The starting design is a 113-residue nanobody (VHH) that sits against a patch of helices and loops on a bacterial phospholipase D.

Target sequence: MKFCLSALIVCFWLFYPGAIQAYDIGLHDTPVSVYFSPRGGAQQAIVDAIGQAKKTLYVQAYSFTSAPIAKALVDASRRGVKVEALLDKSQRKATYTGATFLKNEGIPVWIDDKHAIAHNKVMIIDGVIVVTGSFNFTKAAEEKNAENLLIIRDPGLAKLYMDNWDRHREHSEEY

Starting nanobody: DVQLVESGGGLVQPGGSLRLSCAASESTFGDYAMAWYRQGPGEQRELVAVIFISGNILYADSVKGRFTISRDNAKNMVYLLMSNLRPEDTAVYYCNRIFDDPWGQGTQVTVSS

Computed backbone of the complex, before any changes:
Amino acid sequence: MKFCLSALIVCFWLFYPGAIQAYDIGLHDTPVSVYFSPRGGAQQAIVDAIGQAKKTLYVQAYSFTSAPIAKALVDASRRGVKVEALLDKSQRKATYTGATFLKNEGIPVWIDDKHAIAHNKVMIIDGVIVVTGSFNFTKAAEEKNAENLLIIRDPGLAKLYMDNWDRHREHSEEY
Amino acid sequence: DVQLVESGGGLVQPGGSLRLSCAASESTFGDYAMAWYRQGPGEQRELVAVIFISGNILYADSVKGRFTISRDNAKNMVYLLMSNLRPEDTAVYYCNRIFDDPWGQGTQVTVSS
């Protein structure tokens, strides 16, 4: 009977699986571009990535005041790219914000007010490109701040980011 | 860099009208949303009106119904028609692309009390 008690103790440890889980993926021959601000070219790289968009472009952003990036998004929408934005609640109350700009340029905007801060700086392009890092879509992020930006071409990663965008969109309100 | 020249300011009595003009040196100016801003004595700069690339227009609540923004993209011009002016409208008026720092000299509007 001593061996059954030892087996039960082991089973007890094995039956407690409530851990937080990462979304682990492997990247194989994945093109990645890396930019560092100040004046490392991240803003132009974002503009160029938007300029090559063919089908879809989803934005998830905290701060959005870069005129070149803003123009690139409007130009993409005019080409027939499906452009949609999910923005932080701080964009609702200011006299003029990135949400106001995007809406008045005909781009659908949702406000995520379910968090202390919706602090992503993300674009998902054509279901294959992920833009991410610390770089708010602002002139200051290019010219003054220490920032990092990655542009990653990987459909698997893009799907994970797109699923996250969809989850937050589901509890967001149209602007 | 885009050179911006604001003009059309001046001294006007309450209830009067002025038309402000903004001329850009570059032909690409029509590719952007354009705005008028103002800064009164001891005040922070505030947005007055926006004309978007789409043609949609936004006004600050303080000027809605009194001011009209328009643009002529062929001439790279943006205008602000100000009607029924009040002493509170006294400010230096600036134009620029939306989100850019508007750092021309501006044009002074003074509404006498």

Residues are numbered sequentially along each chain, not by an antibody scheme. Every structure here, and every verdict on whether a swap strengthens, weakens or maintains binding, is computed rather than measured.

In the binder's CDR1 loop, Asp31 and Tyr32 rest against target Lys71, and Ala33 meets target Phe101. In CDR2, Phe52 lies across target Phe101, Asn104 and Glu105, while binder Ile53, Ser54 and Asn56 supply hydrogen bonds to the Asn104–Glu105 stretch. Binder Leu47 and Leu58 touch target Tyr96. From CDR3, Ile98 meets target Phe101, and Phe99 nestles among target Thr65, Ala70, Thr97, Gly98 and Phe101. Each mutant is made from the template, meaning the best design so far, which at first is this one.

Would you expect Asp31Phe to help this binder engage the target?

Result: No, it is predicted to hinder engagement. In the template, this CDR1 aspartate lies against target Lys71, whereas the mutant cannot be placed reliably on the target. Losing a negative charge beside the positive lysine is a plausible cause.

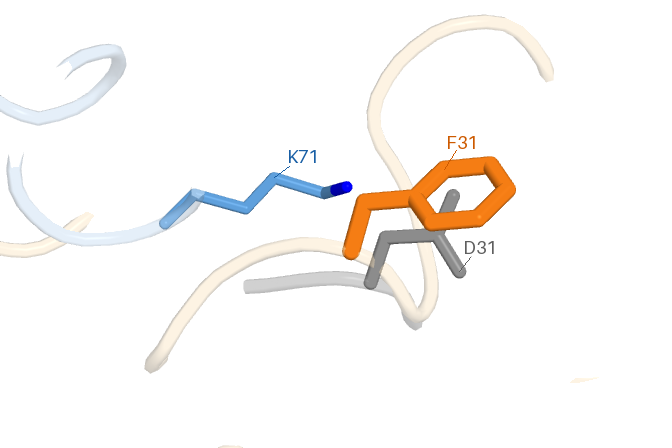
Asp31Phe is shown beside target Lys71, with the old side chain gray, the new one orange and the target blue. Here and below, any dashes link polar atoms that lie close in one sampled model; the text goes by what most predictions agree on, which may be fewer bonds.

If the Asp31Tyr mutant were built, would it beat the template at binding?

Result: Probably not; it is predicted to fall short. Tyrosine offers a hydroxyl that phenylalanine lacks, yet the modelled complex is again uncertain. Both rings remove the charge and add bulk, which suggests that a small acidic residue better suits the spot beside target Lys71. Asp31 stays.

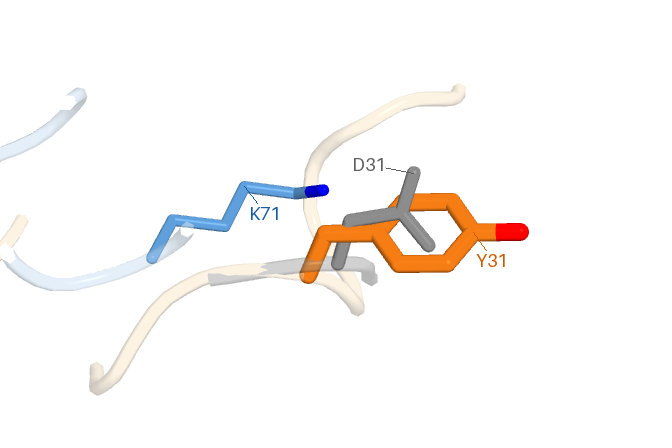
Asp31Tyr is shown beside target Lys71.

Should Phe52Trp be considered a downgrade from the template?

Result: Yes, a predicted downgrade. The CDR2 phenylalanine already presses against Phe101, Asn104 and Glu105 on a target helix. With tryptophan, no dependable arrangement emerges, perhaps because its larger double ring holds the loop away from that helix.

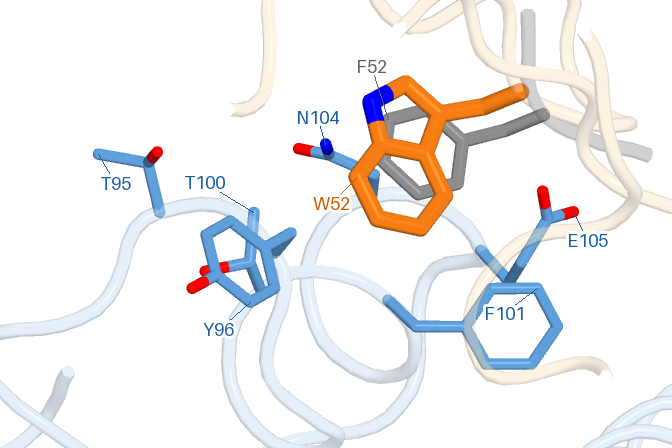
Phe52Trp is shown with target Tyr96, Phe101, Asn104 and Glu105.

Should we worry that Asn56Thr/Arg97Leu/Ile98Val might spoil binding?

Result: Yes, binding is predicted to worsen. In the template, Asn56 of CDR2 hydrogen-bonds to the backbone of target Asn104, while in CDR3 Arg97 grazes target Ala67 and Ile98 leans on target Phe101. The mutant's position is too uncertain for its contacts to be read. Threonine and valine may lack the reach of the residues they replace, and leucine removes a charge, but no single swap can be blamed.

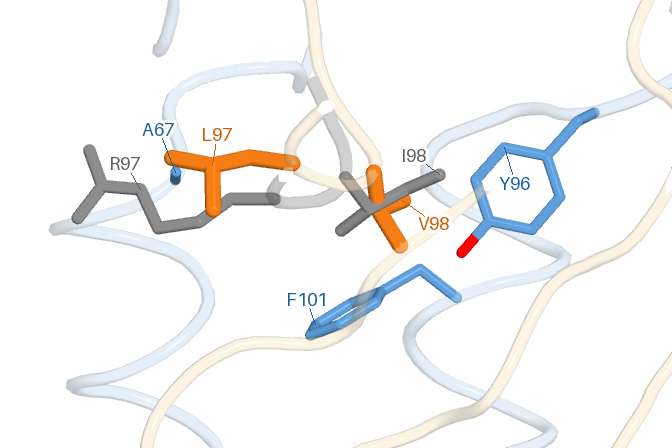
Ile98Val and Arg97Leu are shown with target Ala67, Tyr96 and Phe101.

Which label fits Ser54Phe: beneficial, detrimental or neutral?

Result: Detrimental, by prediction. This CDR2 serine hydrogen-bonds to the backbone of target Asn104 and uses its own backbone to bond with target Glu105. The mutant yields no trustworthy complex. Phenylalanine has no hydroxyl, and its ring is probably too bulky for this close, polar contact.

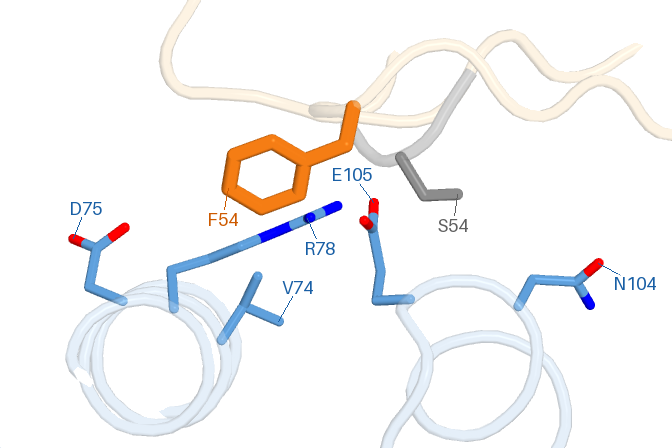
Ser54Phe is shown with target Val74, Asp75, Arg78, Asn104 and Glu105.

With Tyr32Leu, is binding increased, decreased or unchanged?

Result: Predicted binding is decreased. Tyr32 in CDR1 rests against target Lys71, and where the leucine would sit is unresolved. A flat aromatic face can cradle a lysine's long chain and attract its charge, which a branched leucine may be unable to match. The starting design remains the template.

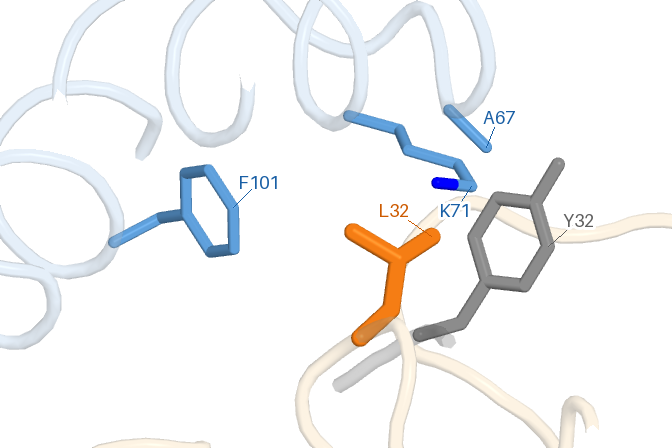
Tyr32Leu is shown with target Ala67, Lys71 and Phe101.

Would you expect Phe52Ala to help the binder engage the target?

Result: Yes, it is predicted to help, and this mutant becomes the template. Where phenylalanine touches target Phe101, Asn104 and Glu105, alanine meets only Asn104. Binder Ser54 also loses its hydrogen bond to that residue's backbone, so the contacts alone do not explain the gain. One reading, consistent with the tryptophan result, is that a small side chain lets CDR2 settle more comfortably against the helix.

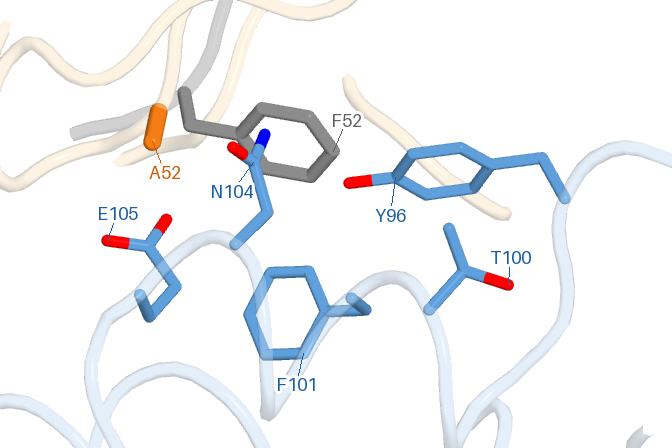
Phe52Ala is shown with target Tyr96, Thr100, Phe101, Asn104 and Glu105.

Assuming the Ile98Leu mutant were built, would it bind better than the template?

Result: Probably not; it is expected to fall short. In the current template, Ile98 of CDR3 lies against target Tyr96, but the mutant finds no convincing placement. The two side chains have the same size and similar greasiness, so the fit probably depends on shape: isoleucine branches next to the backbone, leucine one carbon farther out.

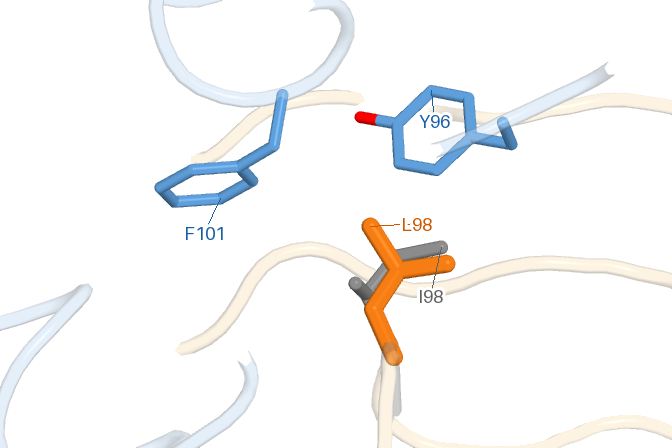
Ile98Leu is shown with target Tyr96 and Phe101.

Does Ser54Thr count as a downgrade from the template?

Result: No, it is predicted to be essentially a lateral move. Serine here bonds to target Glu105 through both its backbone and its side chain, and threonine does the same. Keeping a small hydroxyl-bearing residue seems sufficient, even though binder Ile53 loses a backbone hydrogen bond to target Arg78. The template keeps Ser54.

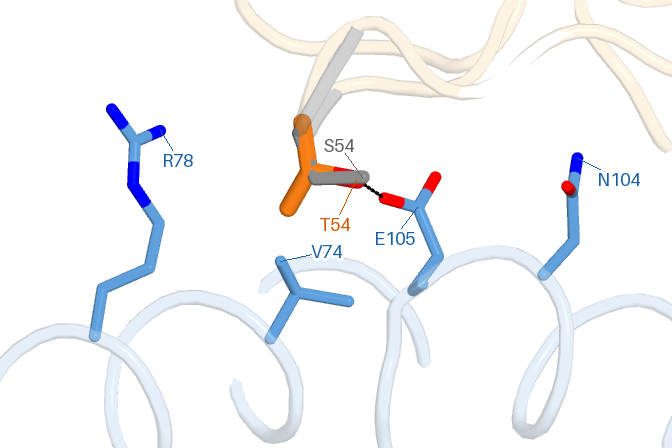
Ser54Thr is shown with target Val74, Arg78, Asn104 and Glu105.

Should we worry that Leu58Tyr might spoil binding?

Result: No, it seems to leave predicted binding alone. Leu58 in CDR2 only brushes target Tyr96, Thr100 and Asn104. Tyrosine settles against target Thr95 and Tyr96 and hydrogen-bonds to the Thr95 backbone. These closer contacts bring no clear benefit, for reasons the structure leaves open, and the template is unchanged.

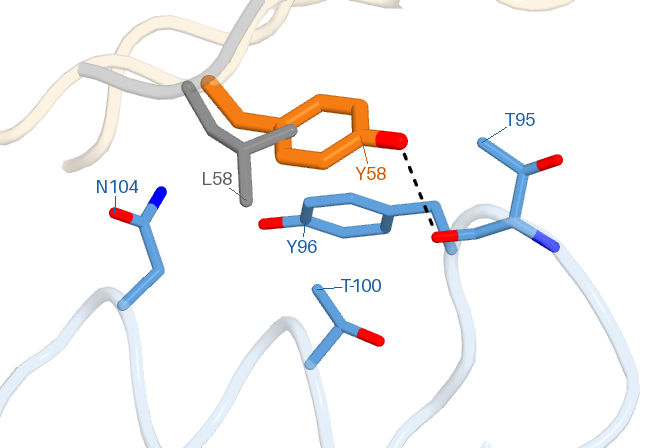
Leu58Tyr is shown with target Thr95, Tyr96, Thr100 and Asn104.

Which label fits Leu58Tyr/Phe99Trp/Asp100Ala: beneficial, detrimental or neutral?

Result: Beneficial, by a large predicted margin, and all three swaps enter the template. In CDR3, Phe99 touches target Thr65, Thr97 and Phe101; tryptophan keeps these and extends to target Ala67, Ala70 and Tyr96. Binder Asp100 skims target Lys139, whereas alanine skims target Ala67. Binder Tyr58 again lies against target Thr95 and Tyr96, bonding to the Thr95 backbone. Elsewhere, binder Ser54 regains its bond to the target Asn104 backbone, Asp31 leaves target Lys71, and Ile53 loses its bond to target Arg78.

Since Leu58Tyr alone is neutral, it is tempting to infer that the broad tryptophan ring fills its site better. However, removing the aspartate, or cooperation among the swaps, could also contribute, so the credit belongs to the set.

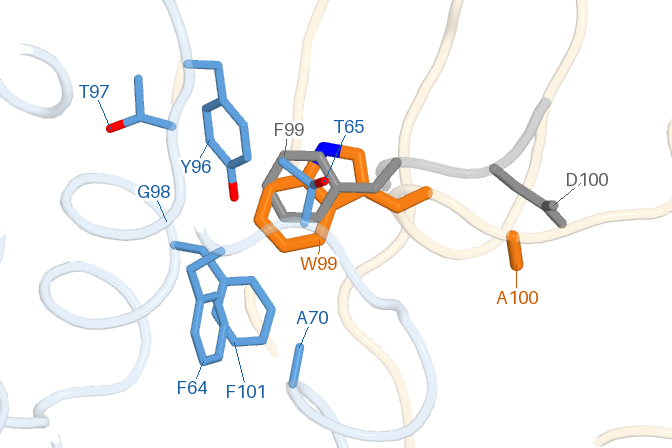
Phe99Trp and Asp100Ala are shown with target Thr65, Ala70, Tyr96, Thr97 and Phe101.

With Val50Leu/Ala52His/Ser54His, is binding increased, decreased or unchanged?

Result: Predicted binding is sharply decreased. In the template's CDR2, Val50 touches target Tyr96, Ala52 touches target Asn104, and Ser54 hydrogen-bonds with target Asn104 and Glu105. All three swaps add bulk, and the mutant has no reliable seat on the target. Crowding would agree with the earlier results at binder positions 52 and 54, though each swap's share is unknown.

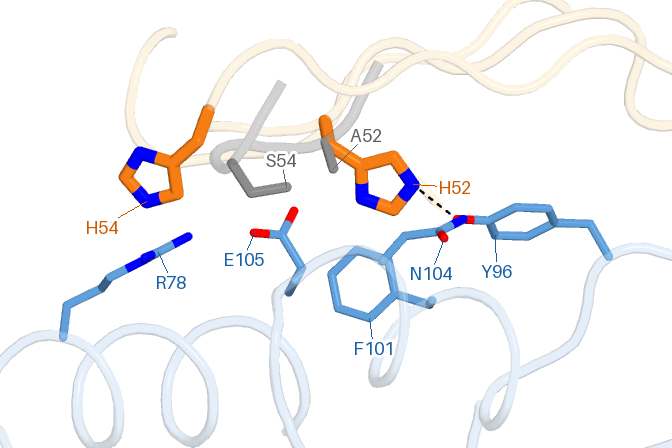
Ala52His and Ser54His are shown with target Arg78, Tyr96, Phe101, Asn104 and Glu105.

Would you expect Ile53Thr to help the binder engage the target?

Result: Yes, it is predicted to help, and the swap joins the template. Ile53 in CDR2 rests against target Val74, Arg78 and Glu105, with its backbone bonded to Glu105. Threonine gives up Val74 and Arg78 but keeps both interactions with the glutamate and adds a side-chain hydrogen bond to it. A hydroxyl is a natural partner for a carboxylate, which may explain the gain. Meanwhile binder Trp99 picks up target Gly98, although Ser54 loses its backbone bond to target Glu105 and Tyr58 its bond to target Thr95.

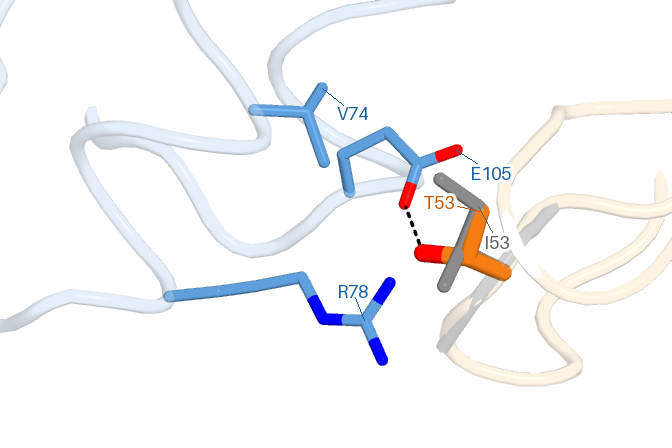
Ile53Thr is shown with target Val74, Arg78 and Glu105.

If the Ala52Arg mutant were built, would it beat the template at binding?

Result: Probably not; it is predicted to fall far short. Binder Ala52 now tucks against target Asn104 and Glu105, and with arginine the complex cannot be modelled with confidence. The nearby glutamate might seem to invite a positive charge, but there is apparently too little room, in keeping with alanine's advantage over the rings at this position.

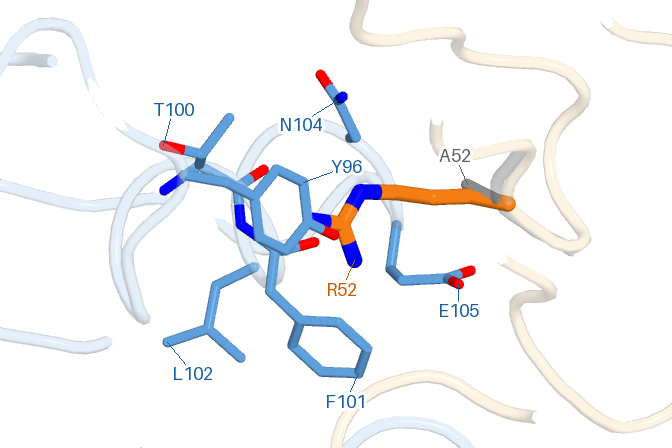
Ala52Arg, laid onto the earlier design's pose, is shown with target Tyr96, Phe101, Asn104 and Glu105.

Should Ile57Leu be considered a downgrade from the template?

Result: No, the prediction is essentially a lateral move. Either side chain at this CDR2 position makes only glancing contact with target Asn104, which probably explains why branching matters less here than at binder position 98. Binder Trp99 gains a contact with target Phe64 without clear benefit, and Ile57 stays.

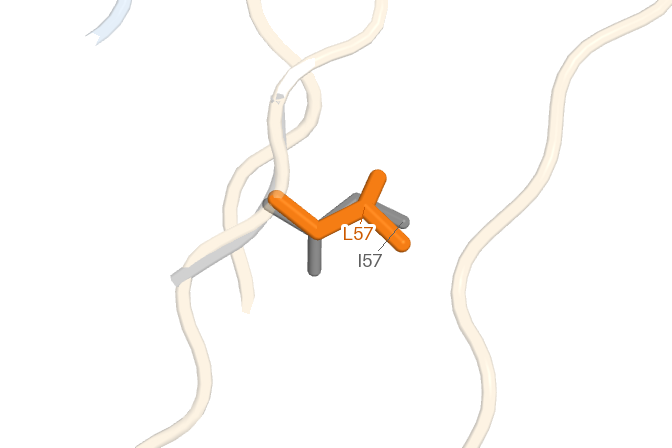
Ile57Leu is shown with no target residue close enough to be drawn.

Should we worry that Ala100Tyr might spoil binding?

Result: No, predicted binding stays about the same. The CDR3 alanine scarcely reaches target Ala67, whereas tyrosine rests against it, and binder Trp99 loses touch with target Gly98. These changes may offset each other, or the position may simply be tolerant. The template keeps Ala100.

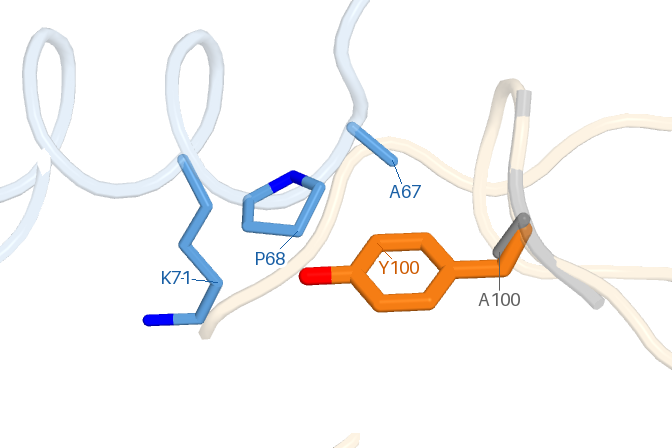
Ala100Tyr is shown with target Ala67, Pro68 and Lys71.

The best design overall carries Phe52Ala/Ile53Thr/Leu58Tyr/Phe99Trp/Asp100Ala. It is predicted to bind far better than the starting design, and its interface is modelled with confidence.

Final nanobody: DVQLVESGGGLVQPGGSLRLSCAASESTFGDYAMAWYRQGPGEQRELVAVIATSGNIYYADSVKGRFTISRDNAKNMVYLLMSNLRPEDTAVYYCNRIWADPWGQGTQVTVSS

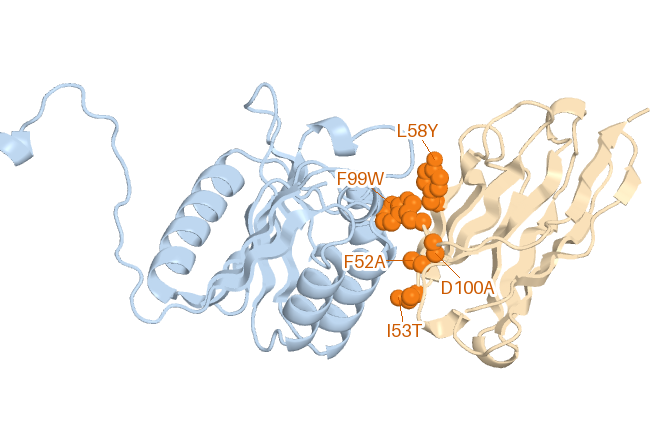
The whole final complex is shown with the target pale blue, the binder pale orange and the side chains that differ from the start as orange spheres.

What does this target want from a binder?

The predictions favor hydrophobic and aromatic cover around target Tyr96 and Phe101. Binder Trp99, introduced together with Tyr58 and Ala100, spans both rings and neighboring residues, with Ile98 beside it. Binder Ala33 adds cover on target Phe101, as Leu47, Val50 and Tyr58 do on target Tyr96. Against target Asn104 and Glu105, they favor a compact CDR2: alanine at 52, threonine at 53, serine or threonine at 54, and Asn56 reaching the target backbone. Binder Tyr32 lies against target Lys71, and binder Asp101 forms a salt bridge with target Lys139.

The predictions argue against bulk at binder positions 52 and 54, aromatic rings in place of Asp31, and leucine in place of Tyr32 or Ile98. Positions 57, 58 and 100 tolerate the single swaps tried there, but extra contact at 58 or 100 does not by itself improve predicted binding.